# Tuning a nanobody against a cyclic nucleotide-binding domain protein

The target, a cyclic nucleotide-binding domain-containing protein from Burkholderiales: MTAESPSRTIETRRHQMFPTLGVADIERVRRFGTPRHYGRGDCLFRAGEPGPGMFLVLKGTVAITQRDGLGRVVPIERQGPGQFLAEIAQLSGRPALVDGHADEDVEALLVPPEQLRALIIAEADLGERLVRAMILRRVALIESGGSGPVLIGPPQSAPLLRLQNFLQRNGHPYHVVDAT

The starting nanobody: EVQLQASGGGFVQPGGSLRLSCAASGYLSSLLLVGWFRQAPGKEREFVSAILVLIGRMTYYADSVKGRFTISRDNSKNTVYLQMNSLRAEDTATYYCAPLDFYDPDTGRYEVLYWGQGTQVTVSS

Here is the predicted structure of the unmutated complex.
């Protein structure tokens, strides 16, 4: 019996996080989505706003970026044919954590939140894979510290510690910047 | 925003059973993940179990309760349940249900969106 190494676990997790759907799976998604076309530079979704749903890229490439707690643009991933753009907030209608822009002419299927819920229920094995990927993406985005408030001040000050404790107890990500 | 209310606590003998209910103030299906947590006096609140409400078979359990507790949901009643069997004295706690932002089954990390009131479970002879 071989023990799983942390490196193998991380690689398995990444494949679950960013799967590429085959032709059969794309056809299962097509029934729940609407074709969309985007030109280079077009915005598909913007962080902080409720997104239109899950995008499944059919042609072209979409660049995914995130703003960190200091407002800097951080590249996250590029998604091409057979890959989908979503994390778990797309099911709940909560604001997106990332921006998506077309790197070139893009053809995609847009699956709105209601249809995404229907897809997950109707296509159970595909639905589990999609939901697991979306959960793992949200965990990764939150752990990167690119989302949530930036707390600025002396790290051990009482007001700053109170804010940190409140955010931690409520599960909100944050960053601390020492401005001393 | 959907509120969750835990109920069904009480007194039970060791080895007994109890079912907790977590009723949503709106559609349960508008949530993603619902978790059960517990807090014994003088201890930190700890994770017990979670369920993805859209896919009822996607369930997660703390090691201390695996095989004894079962989480389930009934979307038509907007309720999540925690069936607790083979109860032990160490299961005595206030139990809370809460919506989760995420639960990572590989690491056990989670984030709770907001807390509601709990229900007391007391296991004693």
């Amino acid at each position: 019996m071989t023990a799983e190494s942390p490196s193998r676990t991380i690689e398995t997790r990444r494949h679950q996080m960013f799967p590429t759907l085959g032709v059969a799976d794309i056809e299962r998604v097509r029934r729940f989505g609407t074709p969309r076309h985007y030109g280079r530079g077009d915005c598909l979704f913007r962080a902080g706003e409720p997104g239109p749903g899950m995008f499944l890229v059919l042609k072209g490439t979409v660049a995914i970026t995130q703003r960190d707690g200091l407002g800097r643009v951080v590249p996250i991933e590029r998604q091409g044919p057979g890959q989908f753009l979503a994390e778990i907030a797309q099911l709940s209608g909560r604001p997106a954590l990332v921006d998506g822009h077309a790197d070139e002419d893009v053809e995609a299927l847009l699956v709105p939140p209601e249809q995404l819920r229907a897809l997950i229920i109707a296509e159970a094995d595909l639905g589990e894979r999609l939901v697991r990927a979306m959960i793992l993406r949200r965990v990764a985005l939150i752990e990167s510290g690119g989302s949530g408030p930036v707390l600025i001040g002396p790290p051990q000050s009482a007001p700053l510690l109170r804010l940190q404790n409140f955010l931690q107890r409520n599960g909100h990500p944050y960053h601390v910047v020492d401005a001393t | 925003e959907v509120q969750l209310q835990a109920s069904g606590g009480g007194f039970v003998q060791p080895g007994g059973s109890l079912r907790l209910s977590c009723a949503a103030s709106g559609y349960l299906s508008s949530l993603l993940l619902v978790g059960w947590f517990r807090q014994a006096p003088g201890k930190e609140r700890e994770f017990v179990s979670a369920i993805l409400v859209l896919i009822g078979r996607m369930t997660y359990y703390a090691d201390s309760v695996k095989g004894r507790f079962t989480i389930s949901r009934d979307n038509s009643k907007n309720t999540v349940y925690l069936q607790m069997n083979s109860l032990r004295a160490e299961d005595t706690a206030t139990y809370y249900c809460a919506p989760l932002d995420f639960y990572d089954p590989d690491t056990g990390r989670y984030e709770v969106l907001y807390w509601g009131q709990g229900t007391q479970v007391t296991v004693s002879s």

The site is largely helical. The binder's CDR1 and CDR2 loops cover a hydrophobic patch around target Ile88, Leu91 and Val131, bordered by Glu128, while CDR3 brings aspartates to target Arg13, Arg94, Arg132 and Arg138.

All structures and binding outcomes here are computed, not measured. Residues are numbered sequentially along each chain, without an antibody numbering scheme. Each round mutates the parent, the best binder so far.

## Round 1: tyrosine 103 to phenylalanine, glutamate 111 to valine

Binder Tyr103 grazes target Ile135, and Glu111 grazes target Gly171. Our calculations indicate that the mutations are neutral toward complex formation, so the parent stays.

Phe103 keeps the faint contact, and Val111 has no steady partner. Neither the hydroxyl nor the charge seems to contribute much.

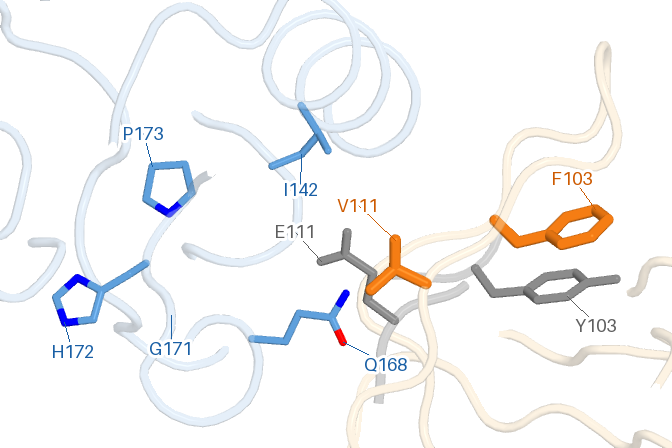
Positions 103 (to phenylalanine) and 111 (to valine) with target Ile142, Gln168 and Gly171; old side chains are gray, new ones orange and target residues blue. These views use one predicted model apiece and draw its polar contacts as dashes; a bond that most other predictions lack is treated as absent in the text.

## Round 2: phenylalanine 102 to tryptophan, aspartate 104 to asparagine, aspartate 106 to glutamate

Binder Phe102 rests on target Val139 and Ile142. Both aspartates form salt bridges with target Arg13, and Asp106 also reaches Arg132. The mutations are predicted to compromise affinity severely.

The nanobody docks differently, with Trp102 just brushing target Arg138 and the other two making no lasting contact. Added bulk, lost charge or altered reach could each be responsible.

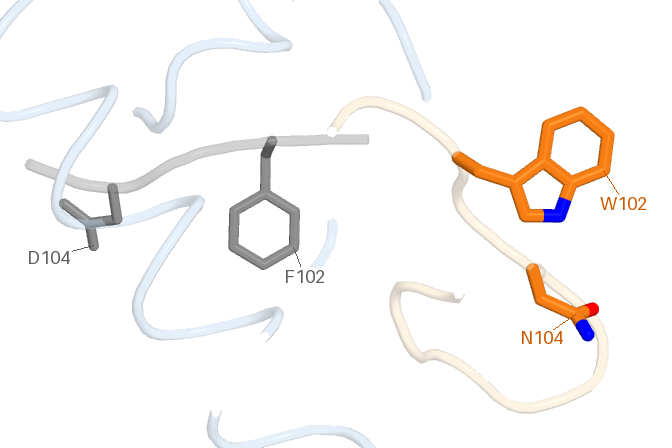
Phenylalanine 102 to tryptophan and aspartate 104 to asparagine, with the old binder laid onto the new pose.

## Round 3: leucine 52 to phenylalanine, glutamate 111 to methionine

Binder Leu52 touches target Val131, while Glu111 sits at the fringe. For the binder carrying both mutations, predicted association is favored over the parent, and both carry forward.

Phe52 spans target Ile88, Leu91 and Val131, whereas Met111 only skims Ile142. The larger ring plausibly fills the hydrophobic patch better, though its effect is not isolated.

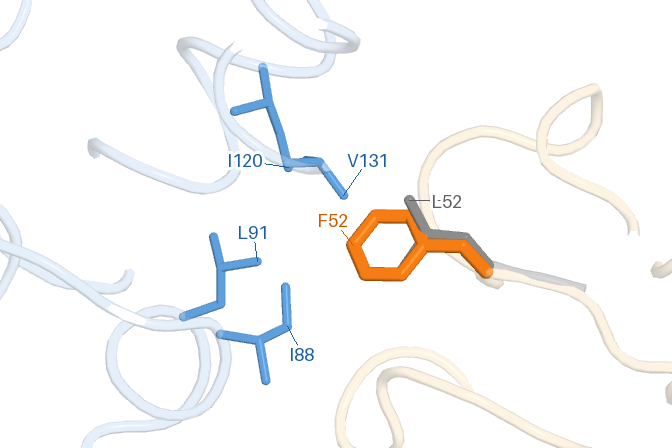
Leucine 52 to phenylalanine, with target Ile88, Leu91, Ile120 and Val131.

## Round 4: isoleucine 55 to valine, methionine 111 to arginine

Binder Ile55 lies against target Glu128, and Met111 lightly touches target Ile142. Our calculations indicate that this pair strongly disfavors complex formation.

No reliable pose emerges, so contacts cannot explain the result. Valine may be too short to preserve the CDR2 packing.

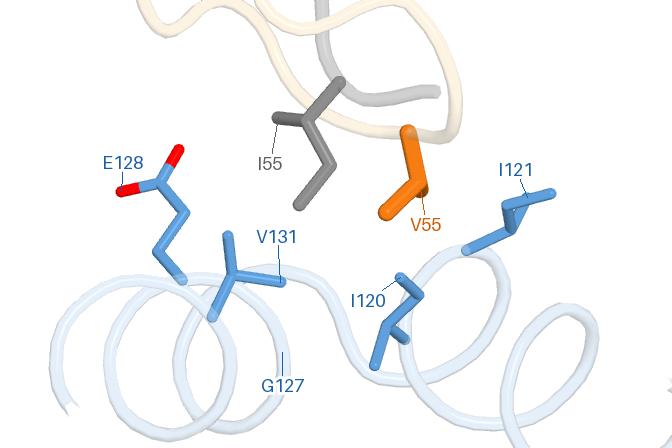
Isoleucine 55 to valine, laid onto the parent's pose beside target Ile120, Glu128 and Val131.

## Round 5: phenylalanine 52 to tryptophan, methionine 58 to glutamate

Binder Phe52 fills the hydrophobic patch, and Met58 covers target Glu128 and Val131. The mutations sharply reduce predicted affinity.

The pose shifts, and Trp52 trades target Ile88 and Leu91 for Ile135. Glu58 finds no partner, and binder Arg57 loses its salt bridge to target Glu128. Tryptophan may be too large, and Glu128 probably repels the new acid.

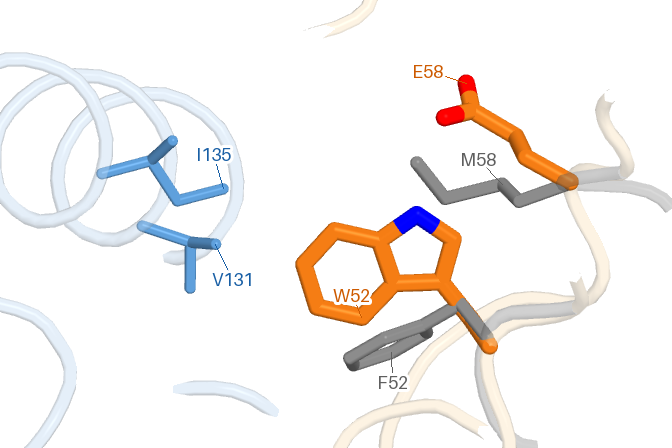
Phenylalanine 52 to tryptophan and methionine 58 to glutamate, with target Val131 and Ile135 and the old binder laid onto the new pose.

## Round 6: phenylalanine 102 to tyrosine, arginine 109 to serine, methionine 111 to arginine

Binder Phe102 contacts target Val139 and Ile142, Arg109 pairs with target Glu143, and Met111 remains peripheral. Modelled association is favored over the parent, and this triple mutant replaces it.

Tyr102 keeps the ring contacts and hydrogen bonds to target Glu143, as does Ser109. Arg111 makes only glancing contacts. Elsewhere, binder Glu1 and Tyr114 engage target Arg169, and Val112 gains a backbone hydrogen bond to target Gln168. The gain may come from this broader interface, with no single mutation clearly responsible. Arginine is evidently tolerated at 111 here, which points toward valine 55 as the trouble in round 4.

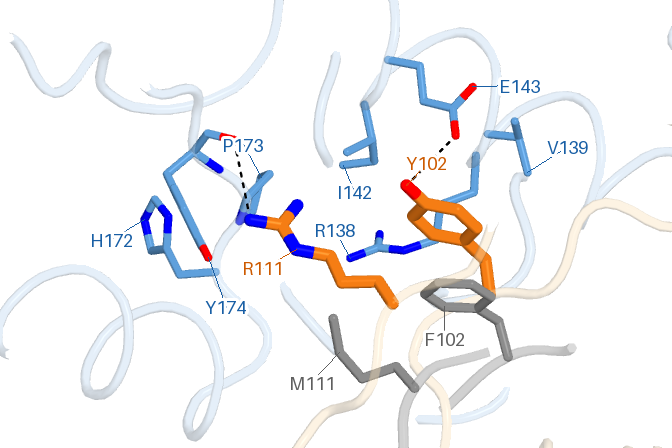
Phenylalanine 102 to tyrosine and methionine 111 to arginine, with target Val139, Ile142, Glu143 and Pro173.

## Round 7: leucine 54 to valine, aspartate 104 to tyrosine

Binder Leu54 lies on target Arg117 and Ile121. Asp104 pairs with target Arg13 and touches Val139, but sits near the like-charged Glu143. Our calculations indicate that these mutations heavily disfavor complex formation.

In a shifted pose, Tyr104 hydrogen bonds to target Arg13 and reaches Ile135 and Leu136. Val54 trades target Ile121 for Leu91, and binder Ile55 leaves target Ile120 and Glu128. The new contacts apparently cannot replace the salt bridge and original CDR2 fit.

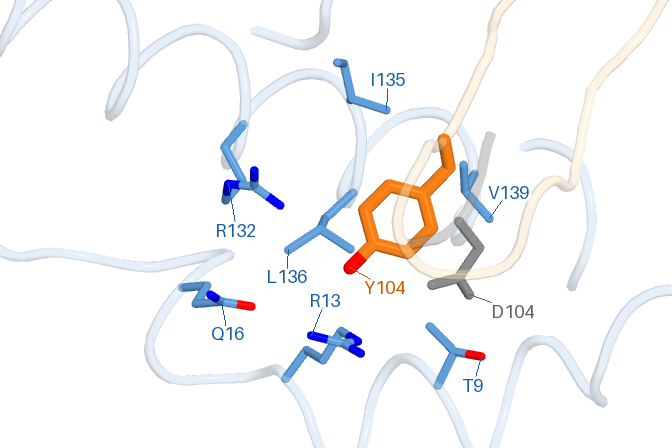
Aspartate 104 to tyrosine, with target Arg13, Ile135, Leu136 and Val139.

## Round 8: methionine 58 to phenylalanine, proline 105 to alanine

Binder Met58 covers target Glu128 and Val131, while Pro105 brushes target Arg132 and Leu136. The pair is expected to cost a great deal of affinity.

Phe58 adds target Ile120, but Ala105 loses contact, the pose moves, and binder Asp101 separates from target Arg94. The rigid ring may displace CDR2, or CDR3 may need proline's stiffness.

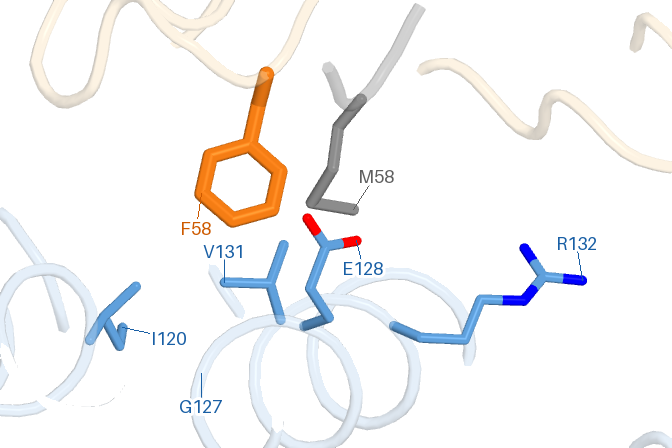
Methionine 58 to phenylalanine, with target Ile120, Glu128 and Val131.

## Round 9: phenylalanine 52 to leucine, arginine 57 to glutamate

Binder Phe52 bridges target Ile88, Leu91 and Val131, and Arg57 pairs with target Glu128. Predicted association is strongly disfavored relative to the parent.

The binder slides, Leu52 retains only target Ile88, and Glu57 has no stable contact. Binder Ile55 and Met58 also leave target Glu128. Charge reversal beside that acid likely compounds the loss of the ring.

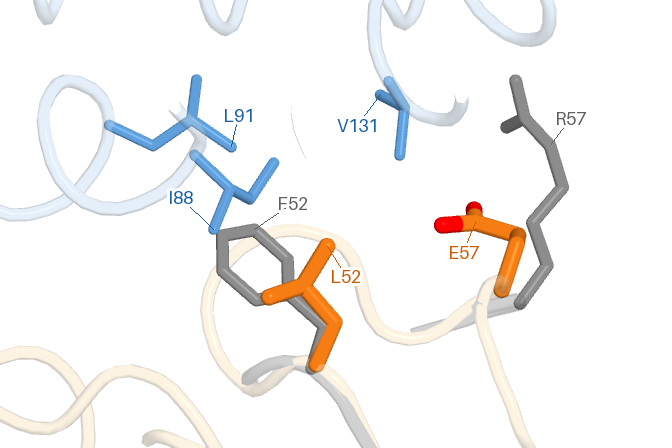
Phenylalanine 52 to leucine and arginine 57 to glutamate, with target Ile88, Leu91 and Val131 and the old binder laid onto the new pose.

## Round 10: serine 30 to tryptophan, aspartate 104 to leucine

Binder Ser30 skims target Arg117, and Asp104 contacts target Arg13 and Val139. Our calculations indicate that the pair greatly disfavors complex formation.

Trp30 meets target Ser92 in a displaced pose, and Leu104 keeps Val139 but cannot pair with Arg13. Both the lost charge and the bulk in CDR1 are plausible causes.

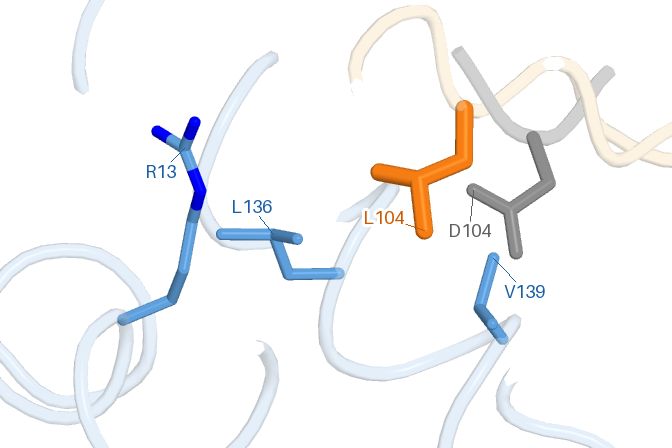
Aspartate 104 to leucine, with target Arg13, Leu136 and Val139.

## Round 11: leucine 32 to methionine, aspartate 104 to asparagine, arginine 111 to histidine

Binder Leu32 sits on target Ile88 and Leu91, Asp104 pairs with target Arg13, and Arg111 brushes target Ile142, Pro173 and Tyr174. The mutations cause a large drop in modelled affinity.

Met32 keeps the same partners, Asn104 swaps target Arg13 for Glu143, and His111 hydrogen bonds to the backbone of target Gly171. The pose shifts, shedding contacts with target Gln168 and Arg169, which probably adds to the cost of the missing salt bridge.

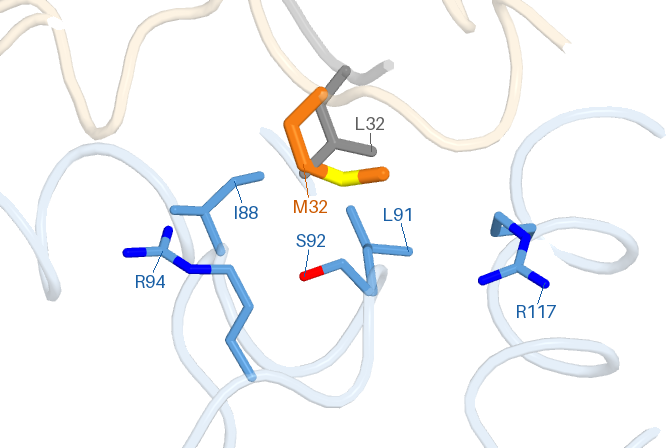
Leucine 32 to methionine, with target Ile88, Leu91 and Ser92.

## Round 12: leucine 54 to histidine, arginine 57 to histidine, aspartate 101 to glutamate

Binder Leu54 touches target Arg117 and Ile121, Arg57 pairs with target Glu128, and Asp101 bridges target Arg94 and Arg138. Computed association falls far below the parent's.

The prediction settles on no dependable pose, leaving the cause open. Histidine is more polar than leucine and mostly uncharged, and glutamate may overreach the arginines.

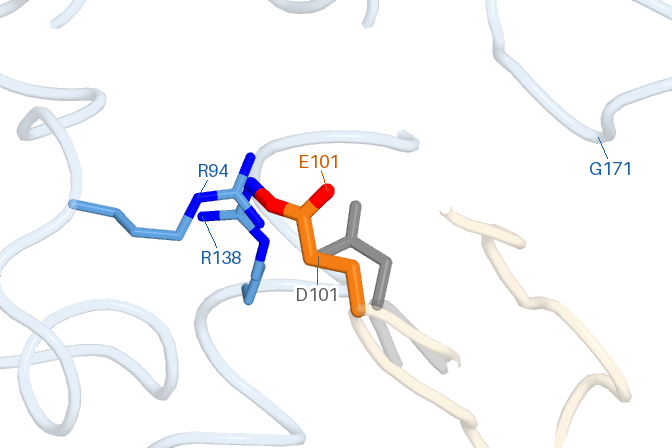
Aspartate 101 to glutamate, with target Arg94, Arg138 and Gly171.

## Round 13: aspartate 104 to asparagine, leucine 113 to valine

Binder Asp104 pairs with target Arg13, and Leu113 shares a backbone hydrogen bond with target Arg169. Our calculations indicate that these mutations disfavor complex formation.

Asn104 hydrogen bonds to target Glu143 but gives up Arg13, while Val113 loses the backbone bond. Relieving the repulsion with Glu143 seems not to repay these losses.

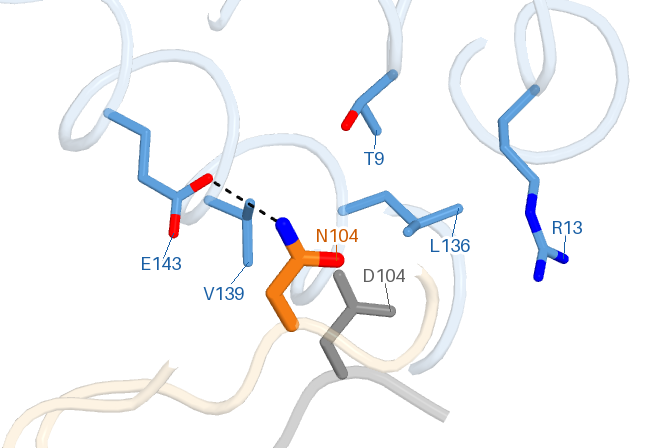
Aspartate 104 to asparagine, with target Arg13, Val139 and Glu143.

## Round 14: serine 30 to glycine, arginine 111 to leucine

Binder Ser30 lightly touches target Arg117, and Arg111 grazes target Ile142, Pro173 and Tyr174. The mutations compromise predicted affinity.

Gly30 loses contact, Leu111 just reaches target Gln168, and binder Tyr102 lets go of target Glu143. These peripheral residues may matter indirectly, by positioning their loops.

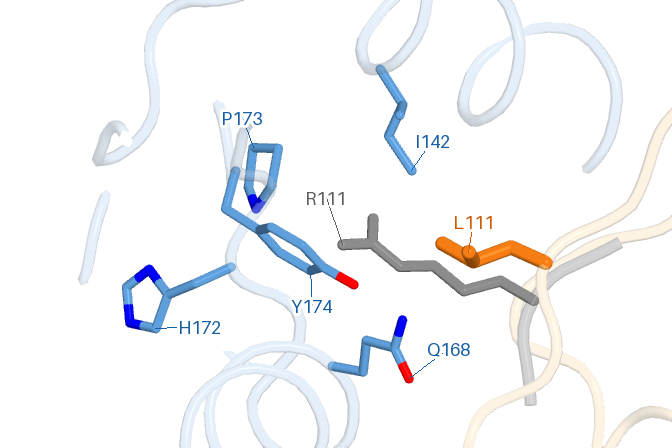
Arginine 111 to leucine, with target Ile142, Gln168, Pro173 and Tyr174.

## Round 15: arginine 57 to lysine, valine 112 to phenylalanine

Binder Arg57 pairs with target Glu128, and Val112 makes a backbone hydrogen bond to target Gln168. For this double mutant, predicted association is much weaker than the parent's.

The nanobody adopts another pose, where neither new residue holds a contact. Lysine may lack arginine's reach and bonding geometry, or phenylalanine may crowd CDR3.

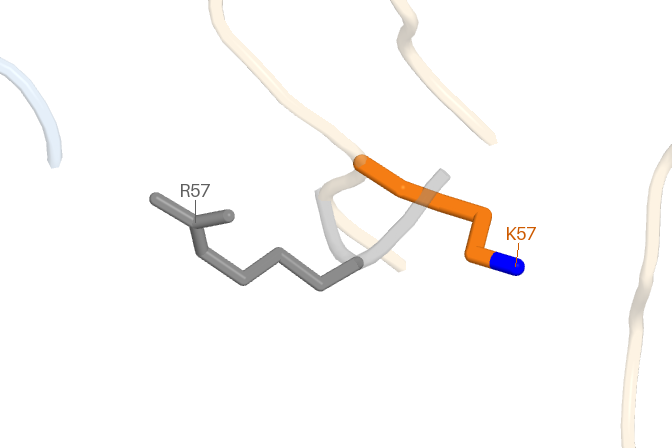
Arginine 57 to lysine, with the old binder laid onto the new pose.

## The final design

The best design comes from round 6 and carries Phe52, Tyr102, Ser109 and Arg111. Its interface is confidently modelled, and it is predicted to bind far better than the start.

Its sequence: EVQLQASGGGFVQPGGSLRLSCAASGYLSSLLLVGWFRQAPGKEREFVSAIFVLIGRMTYYADSVKGRFTISRDNSKNTVYLQMNSLRAEDTATYYCAPLDYYDPDTGSYRVLYWGQGTQVTVSS

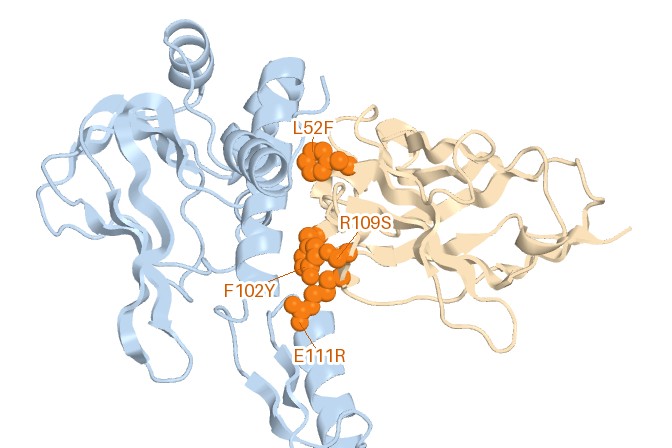
The final complex, with the target pale blue, the binder pale orange and side chains that differ from the start as orange spheres.

## What this target wants

Mutations came in groups, so these preferences are inferences. On the target's Ile88, Leu91 and Val131 patch, the predictions favor phenylalanine at binder position 52, surrounded by aliphatic side chains at 32, 54, 55 and 58. They also favor matched charges: binder Arg57 against target Glu128, Asp101 against target Arg94 and Arg138, and Asp104 and Asp106 against target Arg13.

Binder Tyr102 suits the spot where hydrophobic target Val139 and Ile142 meet Glu143, with Ser109 offering another hydroxyl. Binder residues 112 to 114 and Glu1 extend the interface to target Gln168 and Arg169.

The predictions argue against acids facing target Glu128, tryptophan at binder positions 30, 52 or 102, shorter side chains at 54 or 55, and replacing Arg57 or Asp104, even conservatively.